# Shaping a nanobody around a glutaredoxin's tryptophan

A tryptophan sits on a loop of our target, Probable monothiol glutaredoxin 2, among hydrophobic and acidic side chains. The binder is a nanobody that covers this site. All structures and binding effects here are computed, and none has been measured.

Target sequence: MLENKNFKFIENEIKNNKVVLFMKGIKKSPACGFSGTVVAILNKLGVEFRDINVLFDAELREDLKKFSDWPTFPQLYINGELVGGCDIARELYQSGELEKMLKAYTR

Starting nanobody: QLQLVESGGGLVQAGGSMRLSCAASGSISNYVVGWHRQAPGKQRELVAAILLSYPNYDDSVKGRFTISRDNTKNTVYLQMNSLKVEDTAVYYCARPRSPGDRRTKYWGQGTQVTVSS

In silico complex, binder last:
Amino acid sequence: MLENKNFKFIENEIKNNKVVLFMKGIKKSPACGFSGTVVAILNKLGVEFRDINVLFDAELREDLKKFSDWPTFPQLYINGELVGGCDIARELYQSGELEKMLKAYTR
Amino acid sequence: QLQLVESGGGLVQAGGSMRLSCAASGSISNYVVGWHRQAPGKQRELVAAILLSYPNYDDSVKGRFTISRDNTKNTVYLQMNSLKVEDTAVYYCARPRSPGDRRTKYWGQGTQVTVSS
């Protein structure tokens, strides 16, 4: 019933950006190793992505967990769909599947 | 319509173990499936989730709970060990309606877990 402002924000970001990374820190300066790993993978694939720092917004962090059903960070979205966190992103990268999923978003 | 049915709850003494099941009437294989709980007078909270073969846990249950799935049975399990009185809650499983529609979720009816001291 009540609209959650953060749910609307999250929906808009994942709808309006083909690749979104909710992370601790920013892509130029990740604040944790898990977030940094996903950034490094995306940079290595040459992918344009929207980074959203959750470190300073405890309400957004908790609302993201409720929104995604994923209780940790980072959280990677591609085409509005949760791909997962660091472990899934790494696995998909190592298998070549992440590159295939992101092919339209590289230079 | 996807149906989710939780089972396996009951009464257990503190320190004990219990395994919950969430049986789905359709495919769960490409969806995140989450276990949530709601204690009396509290808001529902996510405690564990699984996407593909990758489990993930809230800090309050890490090391004590294990989530797993059997895609051939369309079932997700929550193994709860070292149970504490504060784990007492109704436990629900949930799956989003689609990968892109996370506001709308399918929910089970819940199963009661009561941990006595």
């Amino acid at each position: 019933m009540l609209e959650n402002k953060n749910f609307k924000f999250i929906e808009n970001e994942i709808k309006n950006n083909k690749v979104v990374l909710f992370m601790k820190g920013i892509k130029k300066s990740p604040a944790c190793g898990f977030s940094g790993t996903v950034v490094a993978i995306l940079n290595k694939l040459g992918v344009e992505f929207r980074d959203i720092n959750v470190l300073f917004d405890a309400e957004l962090r908790e609302d993201l967990k409720k929104f995604s059903d994923w209780p940790t960070f980072p959280q990677l979205y591609i085409n509005g769909e949760l791909v997962g966190g660091c472990d899934i992103a790494r696995e998909l990268y190592q298998s070549g599947e992440l590159e295939k999923m992101l092919k339209a978003y590289t230079r | 319509q996807l149906q989710l049915v939780e089972s396996g709850g009951g009464l257990v003494q503190a320190g004990g173990s219990m395994r919950l099941s969430c049986a789905a009437s359709g495919s769960i294989s490409n969806y995140v499936v989450g276990w949530h709980r709601q204690a009396p007078g509290k808001q529902r909270e996510l405690v564990a989730a699984i996407l593909l073969s990758y489990p993930n846990y809230d800090d309050s249950v890490k090391g004590r709970f294990t989530i797993s799935r059997d895609n051939t049975k369309n079932t997700v399990y929550l193994q709860m060990n070292s149970l504490k009185v504060e784990d007492t809650a109704v436990y629900y499983c949930a799956r989003p309606r689609s990968p892109g529609d996370r506001r709308t979720k399918y929910w089970g009816q819940g199963t009661q877990v009561t941990v006595s001291s």

The nanobody's framework and its binding loops CDR1 and CDR2 meet target Asp69 and Trp70, while CDR3 reaches target Glu11, Phe67 and Glu81. Numbering is sequential, with no antibody scheme.

Each variant is built on the parent, the best design so far. Replaced residues always belong to the binder, and the partners they touch belong to the target.

## 1. Tyr54Phe

Problem: Tyr54 in CDR2 lies against Asp87, Ile88 and Glu91 on a target helix. Does its hydroxyl matter?

Solution: Removing it is predicted to be harmless but no gain, so the parent stays. Phe54 keeps Ile88 and Glu91, suggesting that the ring suffices.

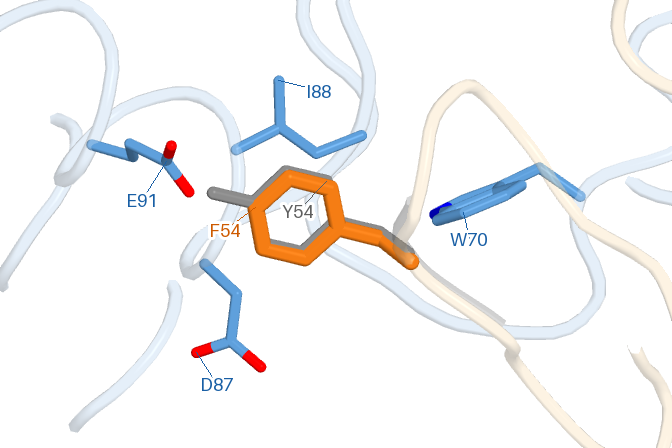
Tyr54Phe, with the old side chain gray, the new one orange, and target Trp70, Asp87, Ile88 and Glu91 blue. Each close-up shows one of several predicted models, with close polar atoms joined by dashes; the text follows the consensus of the predictions, so the two can differ.

## 2. Arg102Leu

Problem: Arg102 in CDR3 touches Phe67 and hydrogen-bonds to the Ser68 backbone. What happens with leucine?

Solution: The variant comes out far ahead in the prediction and becomes the parent. Leu102 rests against Phe67 and Ser68, while binder Arg103 gains contact with Phe7 and Phe67. A compact hydrophobic residue probably suits this aromatic patch and lets its neighbor settle in.

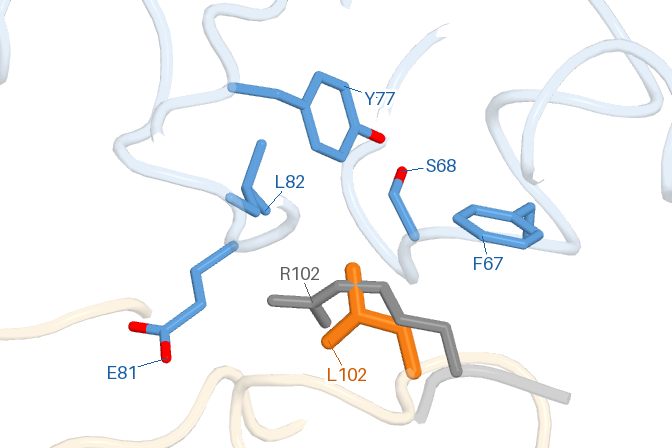
Arg102Leu beside target Phe67, Ser68 and Leu82.

## 3. Ile50Val/Asn56Trp

Problem: In CDR2, Ile50 grazes Trp70, while Asn56 contacts Trp70, Pro71 and Thr72, hydrogen-bonding to the last. How do valine and tryptophan compare?

Solution: The pair is predicted to destabilize the complex and is dropped. Trp56 loses Thr72, binder Leu46 loses Trp70, and binder Asp101 nears the like-charged Glu11. These costs may outweigh binder Tyr54's new contact with Trp70.

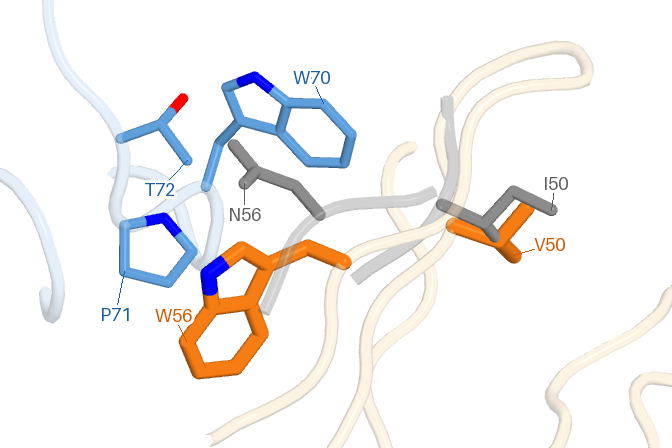
Ile50Val/Asn56Trp near target Trp70, Pro71 and Thr72.

## 4. Asn56Ser/Tyr57Arg

Problem: Asn56 bonds to Thr72, and neighboring Tyr57 brushes Pro71 and Thr72. What do serine and arginine offer?

Solution: They come out behind in the prediction. Ser56 keeps the hydrogen bond but fits less closely against Thr72, and Arg57 remains peripheral. Either replacement could be responsible, and the parent stays.

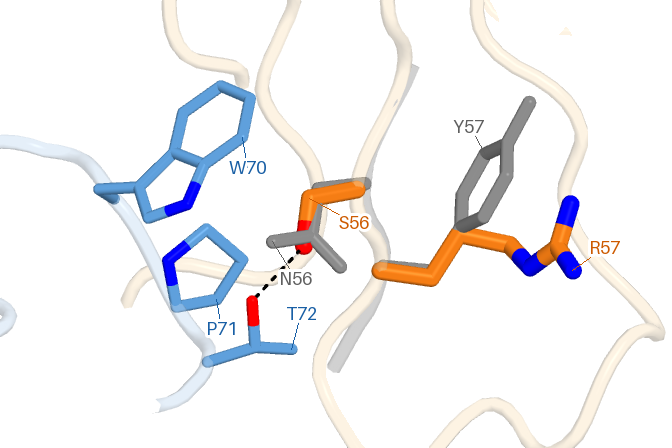
Asn56Ser/Tyr57Arg with target Trp70, Pro71 and Thr72.

## 5. Asn56His/Tyr57Phe/Leu102Val

Problem: Asn56 and, loosely, Tyr57 meet the Trp70 loop, while Leu102 covers Phe67 and Ser68. What if both patches change?

Solution: The combination is predicted to be very damaging, and no reliable binding arrangement emerges. Without contacts to inspect, the cause stays open.

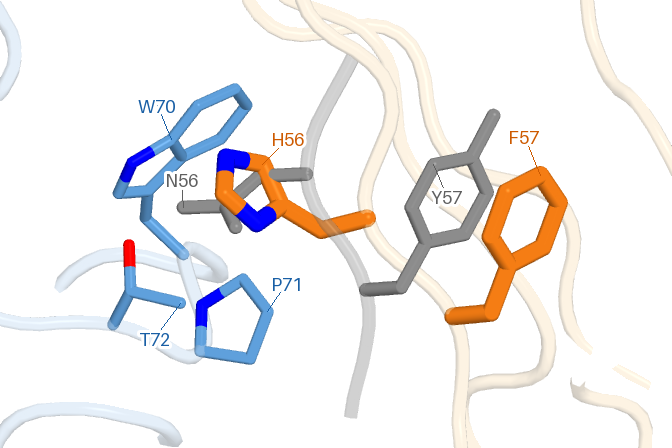
Asn56His/Tyr57Phe near target Trp70, Pro71 and Thr72.

## 6. Asn56Lys

Problem: Asn56 offers Thr72 a short, neutral hydrogen-bonding partner. How does a long, positive side chain fare?

Solution: Lysine is predicted to be harmful. It still touches the loop and gains a salt bridge to Asp87, but loses the Thr72 hydrogen bond, which appears to be worth more.

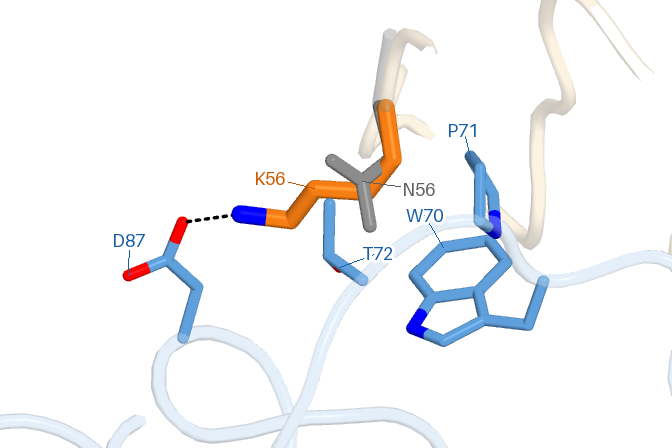
Asn56Lys with target Trp70, Pro71, Thr72 and Asp87.

## 7. Ala49Arg/Tyr54His/Asn56Trp

Problem: Ala49 sits against Trp70, Tyr54 hydrogen-bonds to Glu91 in this parent, and Asn56 bonds to Thr72. Can CDR2 take these replacements together?

Solution: The variant falls far behind in the prediction and cannot be placed on the target with confidence. Arginine may crowd Trp70, though its effect is not isolated.

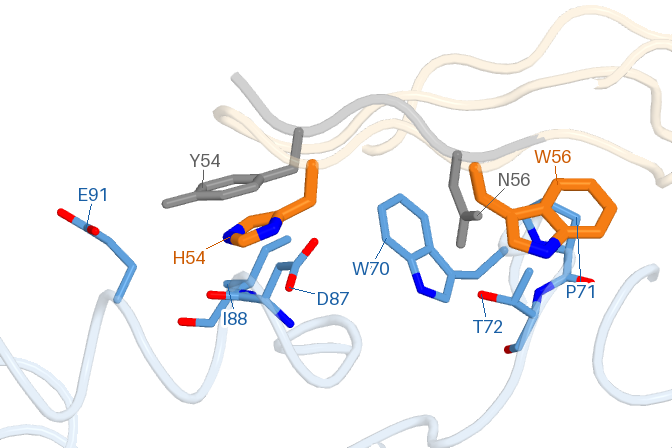
Tyr54His/Asn56Trp laid onto the parent's pose, with target Trp70, Thr72, Ile88 and Glu91.

## 8. Val32Asp/Gly34Pro/Tyr57His

Problem: In CDR1, Val32 contacts Asp69 and Trp70, and Gly34 skims Asp69. Tyr57 lightly meets Pro71 and Thr72. What follows from replacing all three?

Solution: The set is predicted to destabilize the complex severely, leaving its geometry uncertain. Asp32 could repel target Asp69, and proline could distort the binder's backbone.

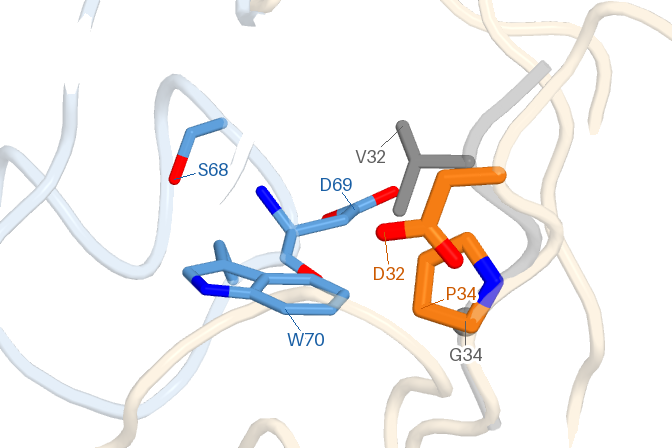
Val32Asp/Gly34Pro laid onto the parent's pose, with target Ser68, Asp69 and Trp70.

## 9. Tyr31Gly/Leu52Gly/Asn56Thr

Problem: Tyr31 has no steady partner, Leu52 grazes Ile88, and Asn56 bonds to Thr72. What does trimming them do?

Solution: This variant comes out behind in the prediction. Thr56 keeps the hydrogen bond with less packing against Thr72, and neither glycine holds a contact. The glycines may make the loops too flexible.

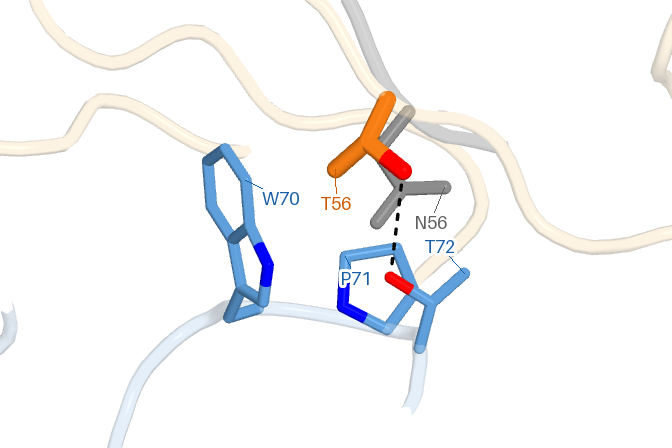
Asn56Thr beside target Trp70, Pro71 and Thr72.

## 10. Leu51Gln

Problem: Leu51 in CDR2 nestles among Trp70, Leu82 and Ile88. Does a polar side chain suit that spot?

Solution: Glutamine is predicted to be damaging. It retains Trp70 and Ile88 but trades packing against Leu82 for a hydrogen bond to its backbone. That probably fails to repay the cost of taking an amide out of water.

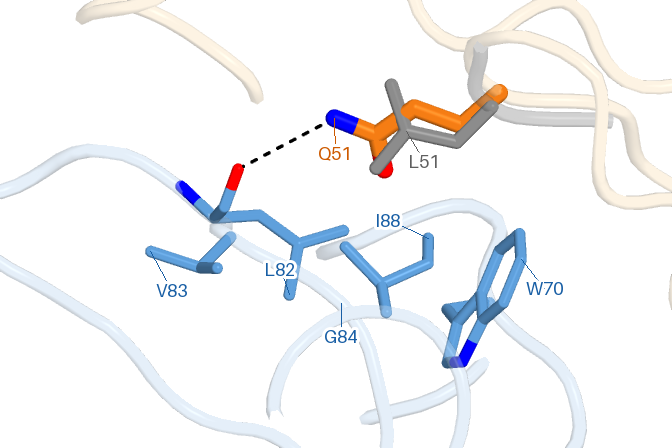
Leu51Gln among target Trp70, Leu82 and Ile88.

## 11. Tyr54Phe/Pro99Arg

Problem: Tyr54 bonds to Glu91, and Pro99 in CDR3 leans on Glu81. What do phenylalanine and arginine change?

Solution: The pair is predicted to be advantageous and is carried forward. Phe54 keeps the helix contacts without the hydrogen bond, Arg99 adds a salt bridge to Glu81, and binder Arg103 loses some contact with Glu11. Since Tyr54Phe alone was neutral earlier, the new bridge is the likelier cause.

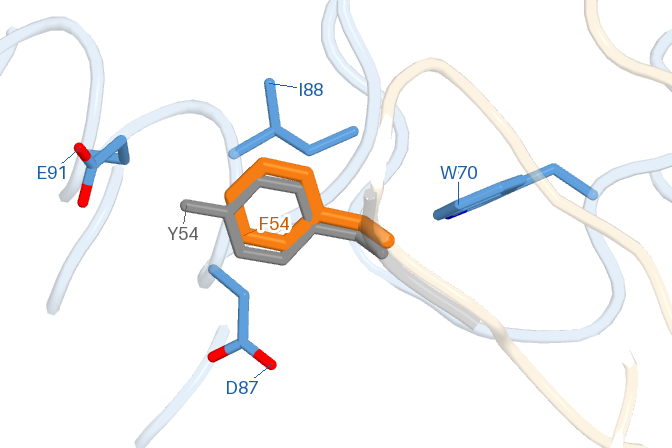
Tyr54Phe with target Trp70, Asp87, Ile88 and Glu91.

## 12. Phe54Tyr/Asn56Gly/Leu102Arg

Problem: Phe54 meets the Ile88 helix, Asn56 the Trp70 loop, and Leu102 the Phe67 patch. How do two reversions and a glycine behave?

Solution: They come out far behind in the prediction. Tyr54 and Arg102 regain their hydrogen bonds, but Gly56 hardly reaches the loop. Binder His36 loses its bond to Asp69, and binder Lys105 its bond to the Phe67 backbone. Undoing Arg102Leu and loosening the loop contacts probably both contribute.

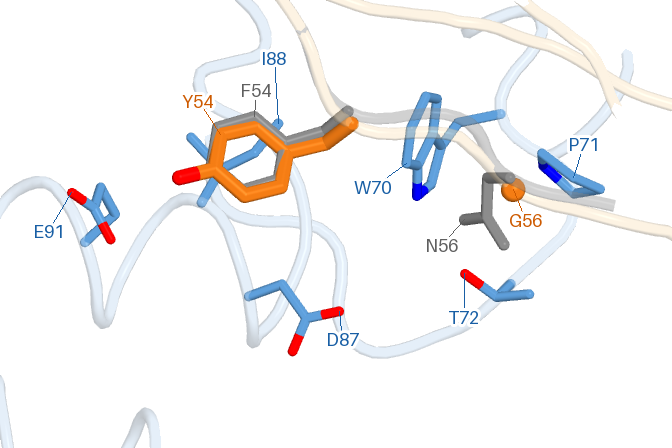
Phe54Tyr/Asn56Gly with target Trp70, Thr72, Ile88 and Glu91.

## 13. Asn30Lys/Ser53Gly/Asn56Ser

Problem: Asn30 in CDR1 and Ser53 in CDR2 lack lasting target contacts, while Asn56 bonds to Thr72. What comes of replacing them together?

Solution: The trio is predicted to stabilize the complex and becomes the parent. Ser56 touches Trp70 and Pro71 and keeps the Thr72 bond, while Lys30 and Gly53 find no steady partners. The contacts do not explain the gain. Serine also appeared in variant 4, so its companions seem to matter.

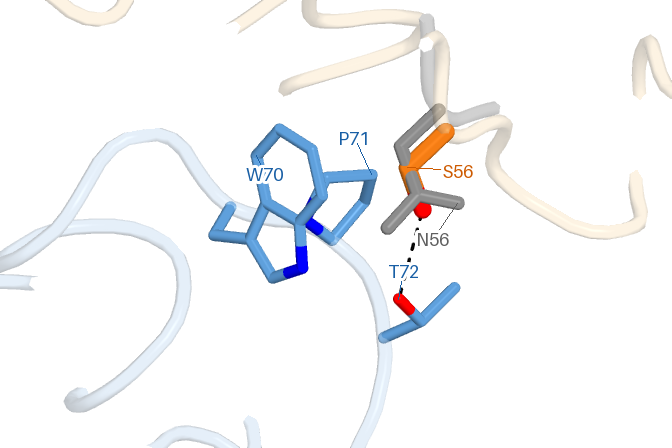
Asn56Ser beside target Trp70, Pro71 and Thr72.

## 14. Arg99Tyr/Leu102Gly

Problem: Arg99 pairs with Glu81, and Leu102 lies against Phe67 and Ser68. Can tyrosine and glycine serve instead?

Solution: The change is predicted to be very harmful. Tyr99 touches Glu81 without a salt bridge, and Gly102 only skims Lys66 and Phe67. Binder Arg103 loses Phe7, and binder Lys105 its bond to the Phe67 backbone, suggesting a wider loosening of CDR3.

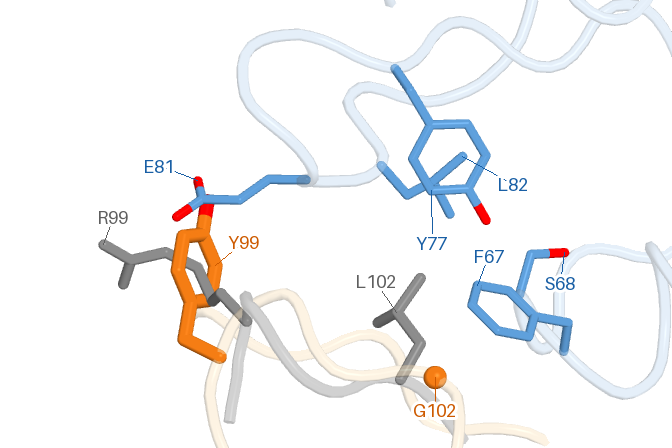
Arg99Tyr/Leu102Gly near target Phe67, Ser68 and Glu81.

## 15. Phe54Ile/Arg103Gln

Problem: Phe54 covers the Ile88 helix, while Arg103 touches Phe7 and Phe67 and forms a salt bridge with Glu11. Are the ring and the charge needed?

Solution: The replacements are predicted to be tolerated, about level with the parent, which stays. Ile54 keeps the helix contacts. Gln103 retains both phenylalanines and hydrogen-bonds to Glu11, apparently an adequate substitute.

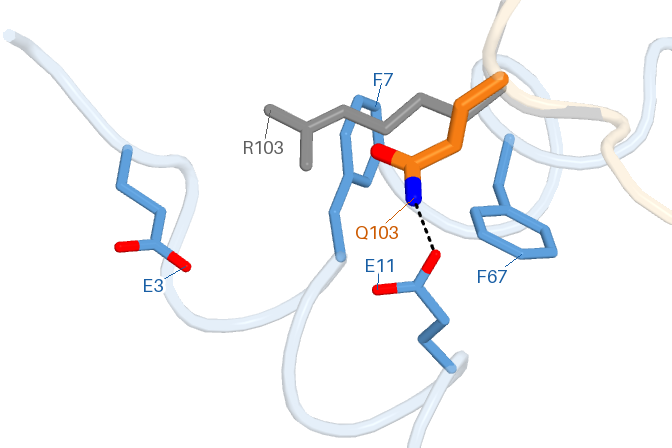
Arg103Gln with target Glu3, Phe7, Glu11 and Phe67.

## 16. Ala49Ile/Leu51Trp/Gly100Lys

Problem: Ala49 and Leu51 both contact Trp70, and Gly100 in CDR3 just reaches Glu81. What does extra bulk do?

Solution: In the prediction, this variant lands far behind, with no dependable placement on the target. Overfilling the space around Trp70 is plausible, but Gly100Lys could also disturb CDR3.

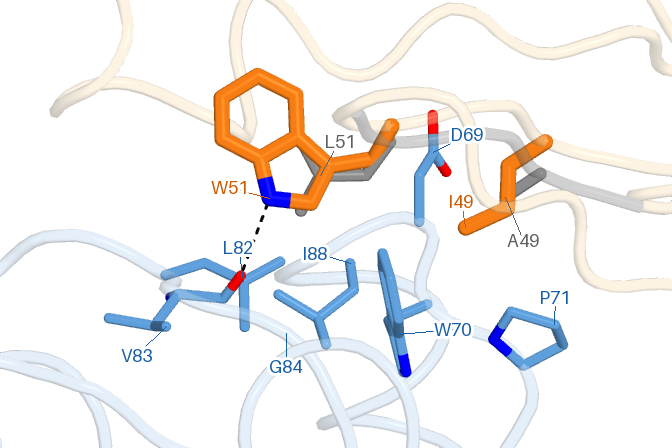
Ala49Ile/Leu51Trp near target Trp70, Leu82 and Ile88.

## 17. Arg103Glu

Problem: Arg103 pairs with Glu11 beside Phe7 and Phe67. What if its charge is reversed?

Solution: This single replacement is predicted to be highly damaging, and no convincing complex emerges. Since neutral glutamine was tolerated in variant 15, repulsion from Glu11 is a likelier cause than the missing salt bridge.

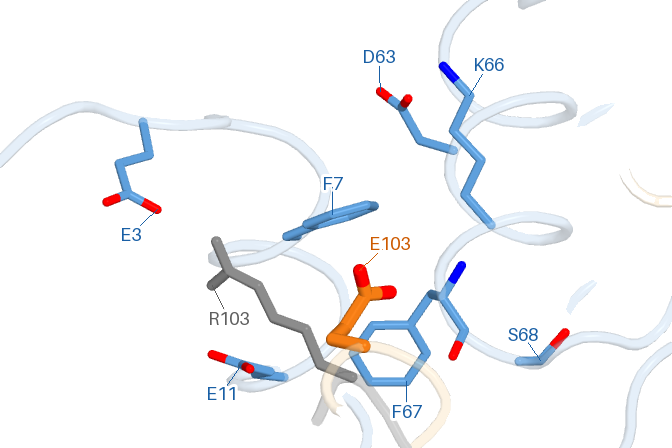
Arg103Glu laid onto the parent's pose, with target Glu3, Phe7, Glu11 and Phe67.

## 18. Leu52Tyr/Phe54Pro

Problem: Leu52 brushes Ile88, and Phe54 rests on Asp87, Ile88 and Glu91. How do tyrosine and proline fit?

Solution: The pair comes out behind in the prediction. Tyr52 gains packing against Val83 and Ile88, and Pro54 keeps the helix contacts, but binder Leu51 loses Ile88. The replacements may reshape CDR2 at that leucine's expense.

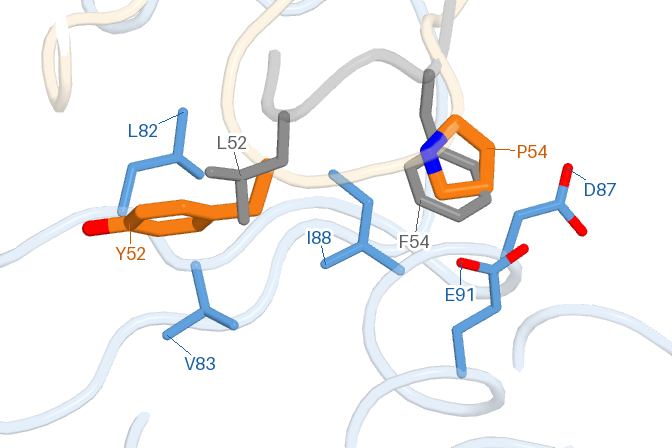
Leu52Tyr/Phe54Pro with target Val83, Asp87, Ile88 and Glu91.

## 19. Val32Tyr

Problem: Val32 sits against Asp69 and Trp70. Would an aromatic ring suit the tryptophan?

Solution: Tyrosine is predicted to destabilize the complex greatly, leaving the binder's position unresolved. The space that holds valine is probably too tight for a ring.

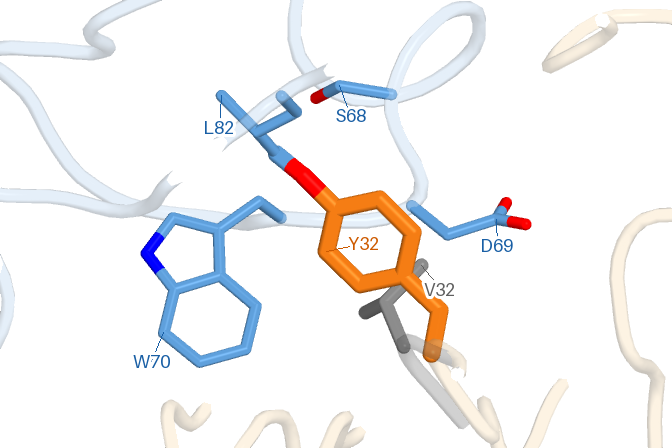
Val32Tyr near target Ser68, Asp69, Trp70 and Leu82.

## What this target wants

The best design is variant 13, which carries Asn30Lys/Ser53Gly/Tyr54Phe/Asn56Ser/Pro99Arg/Arg102Leu. It comes out far ahead of the start in the prediction, with a confidently modelled interface.

Final nanobody: QLQLVESGGGLVQAGGSMRLSCAASGSISKYVVGWHRQAPGKQRELVAAILLGFPSYDDSVKGRFTISRDNTKNTVYLQMNSLKVEDTAVYYCARPRSRGDLRTKYWGQGTQVTVSS

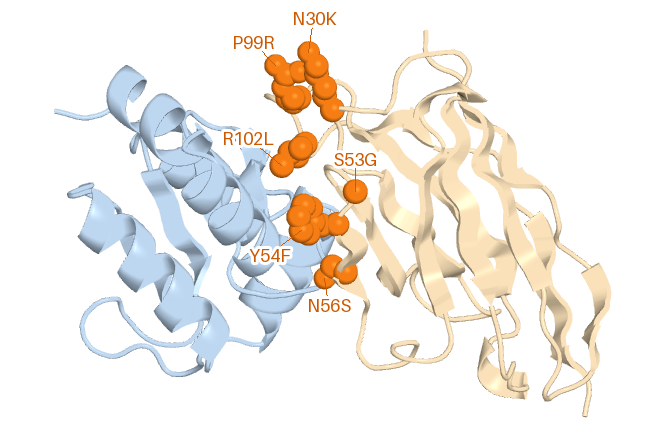
The final complex, with the target pale blue, the binder pale orange, and side chains that differ from the start as orange spheres.

Around target Trp70, the predictions favor modest hydrophobic side chains: binder Val32, Ala49 and Leu51, supported by framework Leu46. Binder position 56 seems best served by a small polar residue that hydrogen-bonds to Thr72, while position 54 accepts tyrosine, phenylalanine or, in one paired variant, isoleucine.

In CDR3, they favor leucine at 102 against Phe67, probably arginine at 99 opposite Glu81, and arginine or glutamine at 103 facing Glu11. Binder His36 and Lys105 hold Asp69 in the model, although neither was varied.

The predictions argue against bulk near Trp70, a polar replacement for Leu51, giving up the Thr72 hydrogen bond, and placing negative charge opposite the target's acidic residues.